The target was the flagellar biosynthesis protein FlaG from Pyramidobacter, or possibly one domain of it: MEDNTREARVTLGTKTYLLRTALKPEQFDEIVEFSRKLFASLDPKVDQERRLVLGWMYMAYKLKQIEGKLDLLLSKYYSVGDNAPEKSERKEGAE

The starting design was a 94-residue minibinder: SEEILKKLEGKSKREKIILLLEYHKGITREGLNVFENGLKNYSPESAAETFFTLRAYLVEGSKVDKVANKALKADTSDESQDKFIDGLVEIAKQ

Folding the sequences together gives this model.
């Protein structure tokens, strides 16, 4: 049972898909537009299904990079002292 | 989003940053899980849905990426922490 979900029709390339979404219409429309732009940037010689999977891999790669940056920042801020008072010189994370 | 903002009440700036980083990392990991599950349970019928779901996660992730890039180059002064918190909170409100 999916509260606040609806079906929406979306075309990518040559195929139209019926998708279930919980996003508000304005958010969904924005995601559709970004999705069409990414899909259009993929090699048109590759068939529809493979272009979708290539897009997945691109997006996962980008998400993996972001995760790594967040891990670096966590490391940086774990090394800052909890009760350190205002000081005259800058602290920095070691890594 | 409202749940994370409540958790920030009464926390130091450092604690707020760590909580916000863990929050945004969790959302990023959800996107990576969508990718992994899409491959594991692959079907042509669901392939476009996975594409759109990943795109939604990446749109949010790109906002986080901009804030993260600035923070990686910044010091840990009070002013820098305030800017970092503001950036992470603004994204969380969306």
């Amino acid at each position: 049972m999916e509260d606040n979900t609806r079906e929406a029709r979306v075309t990518l390339g040559t195929k139209t898909y019926l998708l279930r979404t919980a996003l508000k219409p304005e958010q969904f429309d924005e995601i559709v537009e970004f999705s069409r732009k990414l899909f259009a940037s993929l090699d048109p010689k590759v068939d529809q299904e493979r272009r979708l999977v290539l897009g997945w891999m691109y997006m996962a790669y980008k998400l993996k990079q972001i995760e790594g940056k967040l891990d670096l920042l966590l490391s940086k801020y774990y090394s800052v002292g909890d009760n350190a008072p205002e000081k005259s010189e800058r602290k920095e994370g070691a890594e | 989003s409202e749940e994370i903002l409540k958790k920030l009440e009464g926390k130091s700036k450092r604690e707020k940053i760590i909580l916000l980083l863990e929050y945004h990392k969790g959302i990023t990991r959800e996107g990576l899980n969508v990718f992994e599950n899409g491959l594991k349970n692959y079907s042509p019928e669901s392939a476009a849905e996975t594409f759109f779901t990943l795109r939604a996660y990446l749109v949010e992730g790109s906002k986080v990426d901009k804030v993260a890039n600035k923070a990686l180059k910044a010091d840990t002064s009070d002013e820098s922490q305030d800017k970092f918190i503001d950036g992470l909170v603004e994204i969380a409100k969306q």

The site was mostly helical. Binder helices 2 and 3 lay along a target stretch offering nonpolar W56, M59, L63, L70 and L73, bordered by charged E67, K69 and D71. Helix 3 also reached target I31, F34 and S35 and strand residues V10, L12 and L19, while helix 4 met target L73 and Y77. All structures and binding outcomes here were computed, not measured.

## Variant 1: position 61

The mutant with G to W at position 61 was predicted to bind less avidly than the starting design. In helix 3, glycine had only grazed target I66, whereas tryptophan packed against L63 and I66. However, binder L58 lost target L63, and binder A47 lost its backbone hydrogen bond to target W56, suggesting that the bulky ring disturbed the surrounding fit.

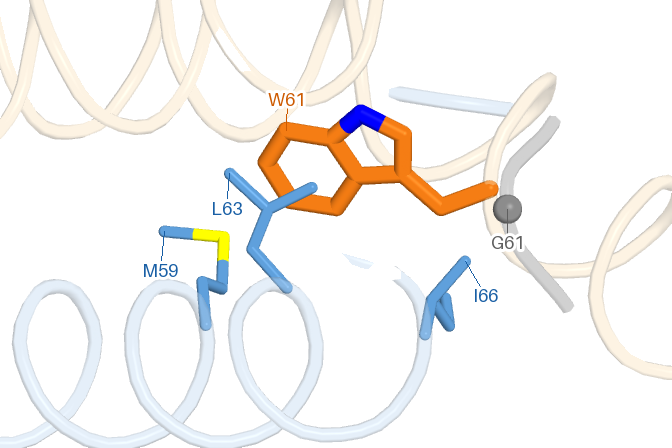
G to W at position 61, with the old side chain gray, the new one orange, and target M59, L63 and I66 blue. Only one of the repeated predictions is pictured each time, with dashes for its possible hydrogen bonds; only those that persist from model to model count as bonds in the text.

## Variant 2: positions 29 and 54

The binder was changed by R to P at position 29 and L to R at position 54, and predicted binding was severely impaired. R29 in helix 2 had formed a salt bridge with target E67, and L54 in helix 3 had rested on target W56 and M59. The variant could not be placed reliably. A helix-breaking proline or a buried charge could each have been responsible.

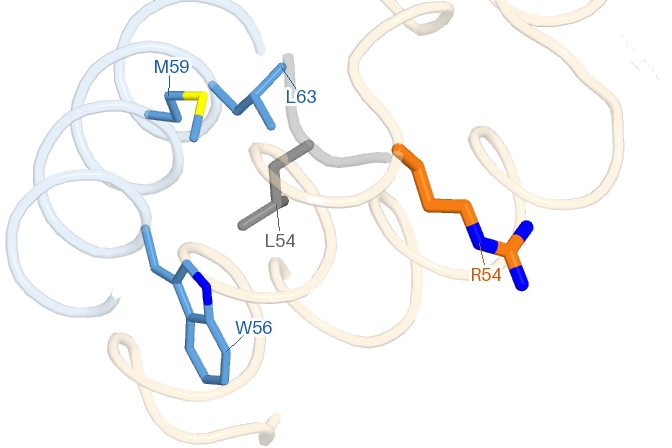
L to R at position 54, laid onto the earlier pose beside target W56, M59 and L63.

## Variant 3: position 81

Swapped into the best design so far, Q to S at position 81 left predicted binding about the same. The helix 4 glutamine had leaned on target Y77, which the shorter serine hardly reached. Other binder residues also covered that ring, perhaps making this contact dispensable.

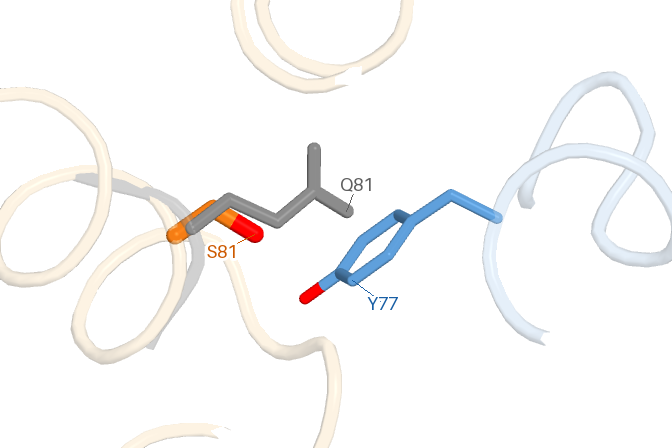
Q to S at position 81, beside target Y77.

## Variant 4: position 51

Compared with the best design so far, F to Q at position 51 produced roughly equivalent predicted binding. The helix 3 phenylalanine had filled a pocket lined by target L12, S35, L38, F39, L52, G55, W56 and M59. Glutamine kept only L52, W56 and M59. Those contacts, together with new packing by binder A47 and F52, may have been enough despite other losses nearby.

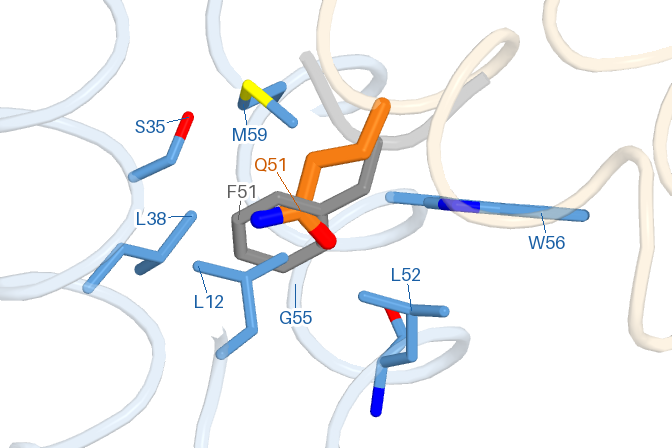
F to Q at position 51, among target L12, S35, L38, L52, G55, W56 and M59.

## Variant 5: positions 56 and 72

The mutant with A to M at position 56 and L to W at position 72 was expected to bind far less avidly than the best design so far. In helix 3, A56 had sat against target I31, and L72 against target K69 and L73. No dependable pose emerged. Both swaps added bulk at occupied spots, so crowding was plausible, though neither could be singled out.

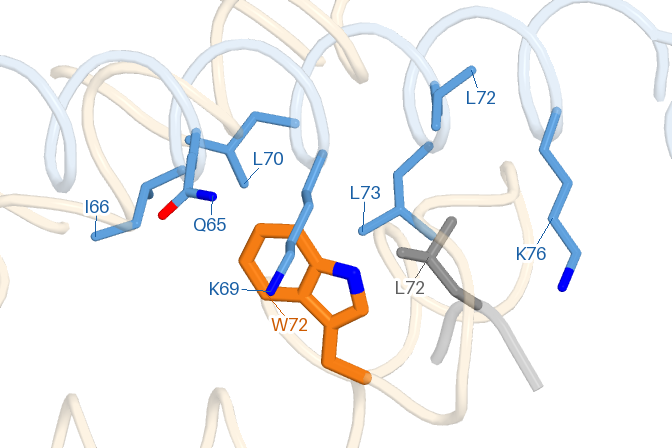
L to W at position 72, laid onto the earlier pose near target K69, L70, L73 and K76.

## Variant 6: position 58

The binder was changed by L to F at position 58, with no net effect on predicted binding. This helix 3 residue kept target M59 and K62, gave up L63 and reached F34 and Y58. Binder A56 also lost target I31, so gains and losses seemed to cancel.

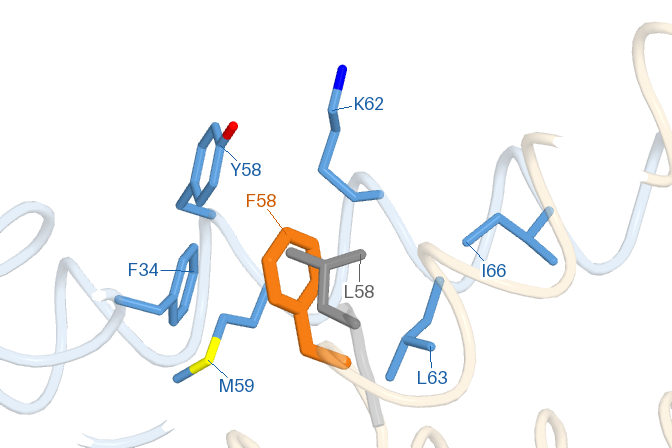
L to F at position 58, among target F34, Y58, M59, K62 and L63.

## Variant 7: position 28

Introduced into the best design so far, T to N at position 28 did not appreciably alter modelled binding. The helix 2 threonine had packed against target L63 and E67. Asparagine instead hydrogen-bonded to the backbone of L63 and touched I66, apparently an even exchange.

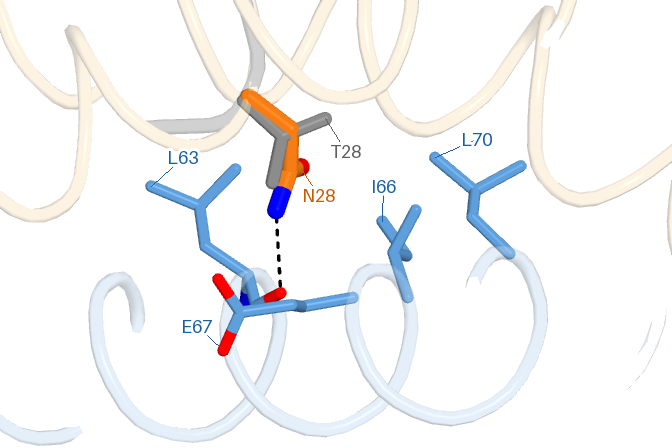
T to N at position 28, near target L63, I66, E67 and L70.

## Variant 8: position 48

Against the best design so far, A to P at position 48 gave comparable predicted binding. Both residues rested on target Y17, although binder P44 lost its contact with target E49. The position lay near the start of helix 3, where proline is usually easier to accommodate than in mid-helix.

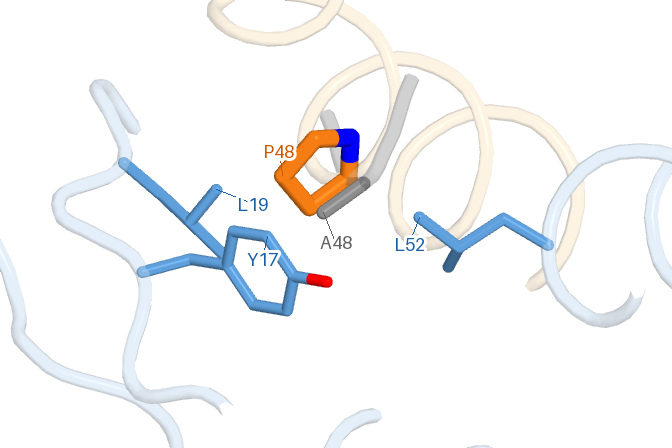
A to P at position 48, near target Y17, L19 and L52.

## Variant 9: positions 49 and 65

The mutant with E to Y at position 49 and D to W at position 65 was predicted to bind less avidly than the best design so far. Both lay in helix 3, and position 49 only brushed target L19 before and after. W65 packed against target Q65, I66 and K69 but gave up the aspartate's salt bridge to K69. Binder A71 also lost its backbone hydrogen bond to target K76. These polar losses offered a likely explanation, although neither swap was tested alone.

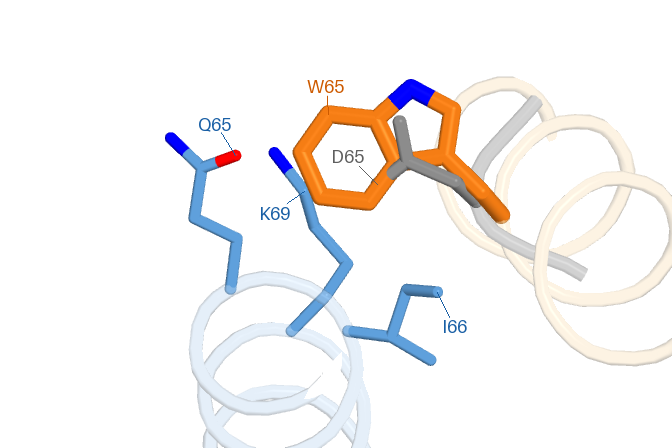
D to W at position 65, beside target Q65, I66 and K69.

## Variant 10: positions 14 and 58

The binder received R to K at position 14 and L to Y at position 58, and no net change in binding was predicted. In helix 2, R14 had hydrogen-bonded to the backbone of target Y77, Y78 and V80 and paired with D82, whereas lysine engaged only G81. Binder Y58 kept target M59 and K62 but lost L63. The arginine's network seemed less important than it looked.

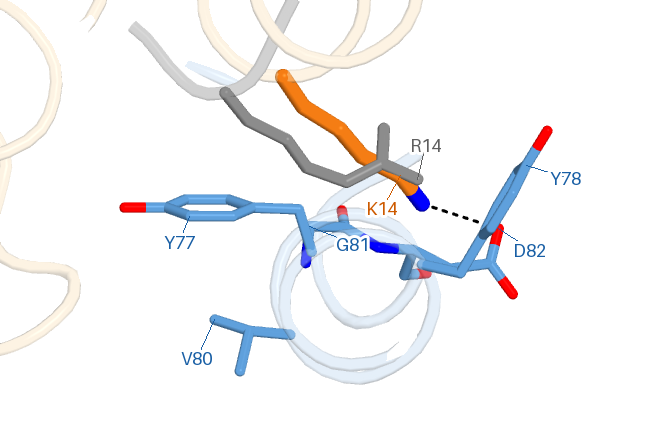
R to K at position 14, near target Y77, Y78, V80, G81 and D82.

## Variant 11: positions 35 and 51

Swapped into the best design so far, F to I at position 35 and F to G at position 51 impaired predicted binding. F35 in helix 2 had covered target W56, M57 and A60, but isoleucine reached only A60. Glycine at 51 left the pocket nearly empty. Both swaps withdrew packing from target W56, which glutamine at 51 had preserved, so uncovering that ring may have caused the decline.

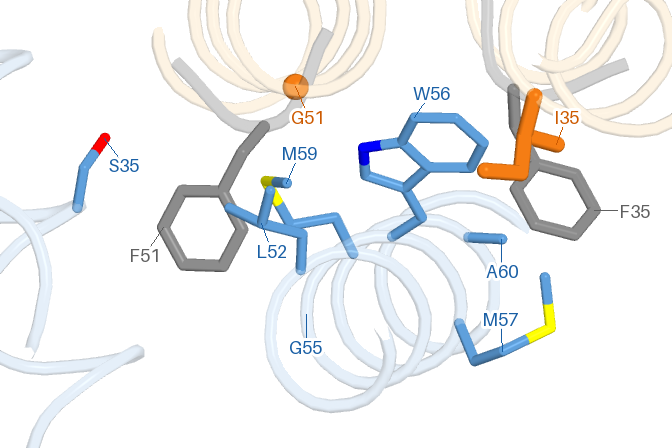
F to I at position 35 and F to G at position 51, around target W56, M57, M59 and A60.

## Variant 12: position 25

Compared with the best design so far, K to G at position 25 produced much looser predicted binding. The helix 2 lysine had lain against target L70 and formed a salt bridge with D71. Glycine held no lasting contact, the pose shifted, and binder R14, I18 and E22 lost contacts with target Y77 or L74. The missing charge pair and glycine's tendency to loosen helices could both have contributed.

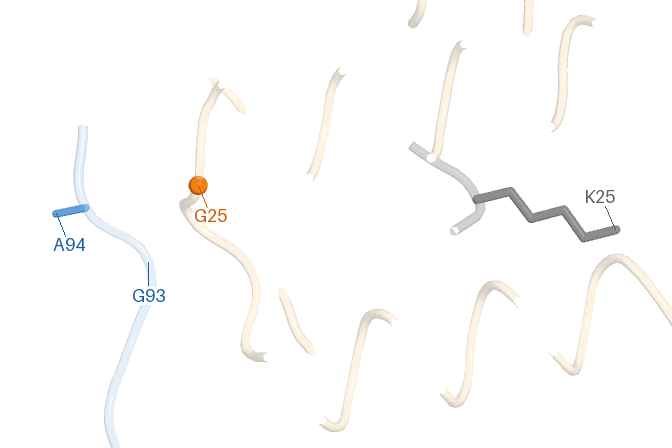
K to G at position 25, with the old binder laid onto the new pose and target G93 and A94 drawn.

## Variant 13: position 55

The mutant with R to Q at position 55 was predicted to bind more avidly than the best design so far, until then the starting sequence. In helix 3, glutamine kept the arginine's packing against target I31, F34, S35 and M59 but lost its hydrogen bond to the F34 backbone. Binder V59 gained target E30, while binder F52 lost target V32. The contacts did not clearly explain the gain, though a neutral side chain may have been easier to bury in this largely nonpolar patch. The swap was carried forward.

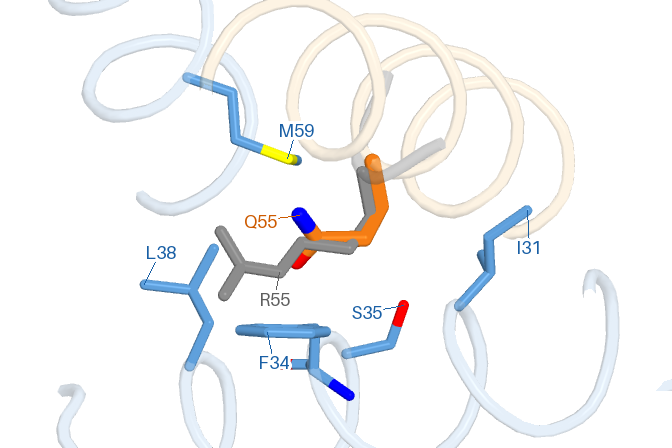
R to Q at position 55, among target I31, F34, S35, L38 and M59.

## Variant 14: positions 14 and 22

The binder, now carrying Q55, was changed by R to L at position 14 and E to Q at position 22, with no net effect on predicted binding. Leucine traded hydrogen bonds to the target backbone for packing against Y77 and V80. Further along helix 2, Q22 kept the hydrogen bond to target Y78 but lost L74, which binder I18 picked up. Neither swap was kept.

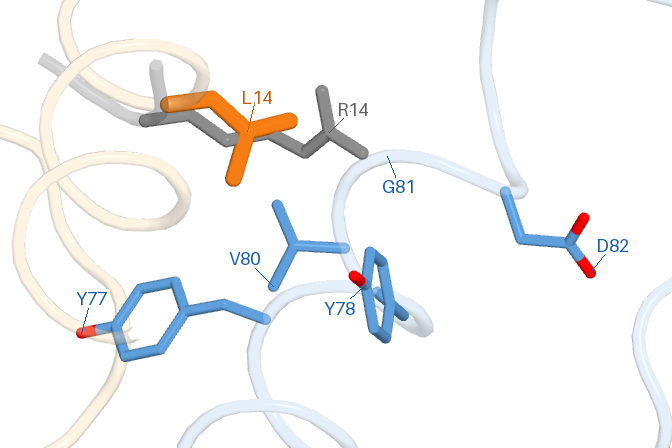
R to L at position 14, near target Y77, Y78, V80 and G81.

## Variant 15: positions 49 and 59

Placed in the best design so far, E to H at position 49 and V to M at position 59 left computed binding essentially unchanged. Histidine, like glutamate, scarcely reached target L19. In helix 3, methionine added target I31 to the valine's contacts with E30 and F34, without evident benefit to the pair.

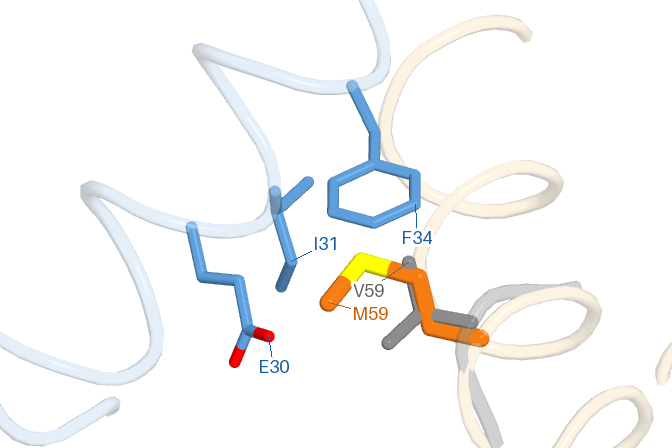
V to M at position 59, beside target E30, I31 and F34.

## Variant 16: positions 52 and 59

Relative to the best design so far, F to L at position 52 and V to I at position 59 produced tighter predicted binding. In helix 3, leucine kept target V10, L19 and S35, gave up L12 and gained F28 and I31. Isoleucine also added target I31. A closer aliphatic fit around that residue may have helped, although methionine at 59 had reached it in a variant that showed no gain. Neither swap was isolated, and both were carried forward.

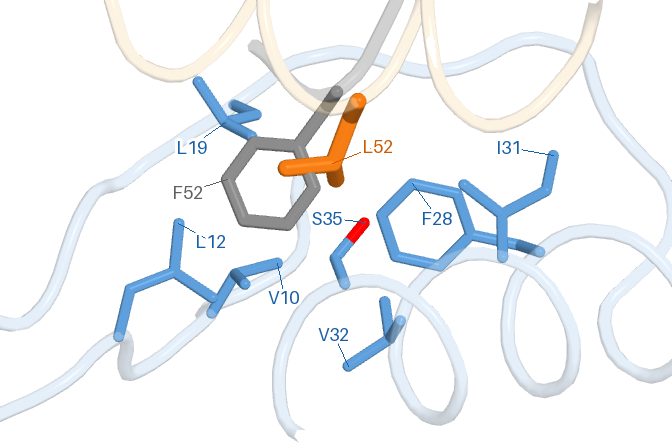
F to L at position 52, among target V10, L12, L19, F28, I31 and S35.

## Variant 17: position 24

The mutant with H to D at position 24 was expected to bind about as well as the best design so far. Both side chains only skimmed target L70 from helix 2, so the added charge probably lay too far out to matter.

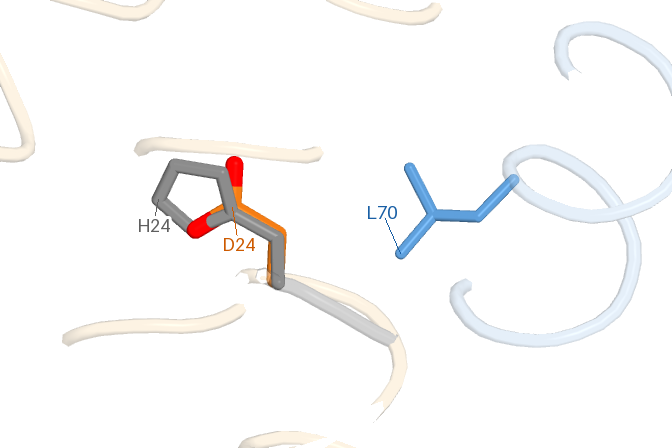
H to D at position 24, near target L70.

## Variant 18: position 75

The binder was changed by D to S at position 75, and predicted binding stayed level. This loop aspartate had made only glancing contact with target K76 and Y77, and serine merely grazed Y77. Binder R14 lost its packing against target V80 at no apparent cost.

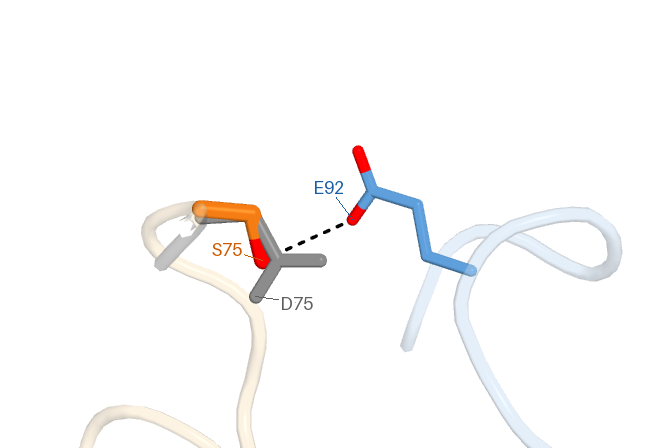
D to S at position 75, with target E92 drawn.

## The resulting design

The best design overall was variant 16: SEEILKKLEGKSKREKIILLLEYHKGITREGLNVFENGLKNYSPESAAETFLTLQAYLIEGSKVDKVANKALKADTSDESQDKFIDGLVEIAKQ

It combined F to L at position 52, R to Q at position 55 and V to I at position 59. It was predicted to bind far better than the start, and its interface was modelled with confidence.

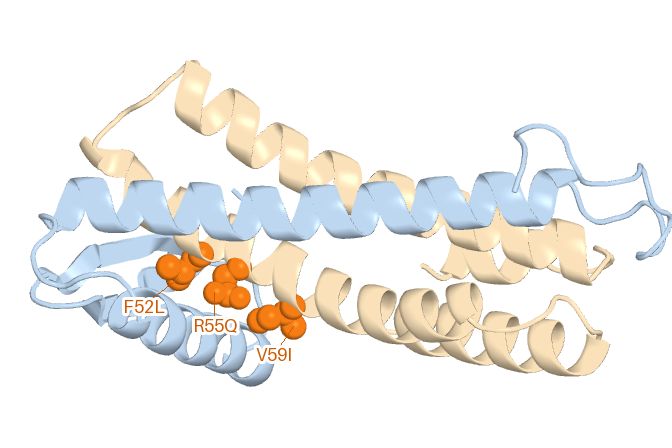
The final complex, with the target pale blue, the binder pale orange and the side chains that differ from the start as orange spheres.

The predictions favored a nonpolar core, with binder F35, F51 and L54 around target W56 and M59. Glutamine was tolerated at 51, as were aromatic rings at nearby 58. Further along the site, they favored keeping a positive side chain at binder 25 opposite target D71 and, less certainly, R29 and D65 opposite target E67 and K69. The gains all came where helix 3 faced target I31 and its neighbors, with aliphatic side chains at 52 and 59 and a neutral amide at 55. Binder positions 14, 22, 24, 28, 48, 75 and 81 accepted the swaps tried.

The predictions disfavored glycine at binder 25 and tryptophan at 61. On the evidence of paired swaps only, they also argued against shrinking both 35 and 51, enlarging both 56 and 72, combining tyrosine at 49 with tryptophan at 65, and combining proline at 29 with a charge at 54.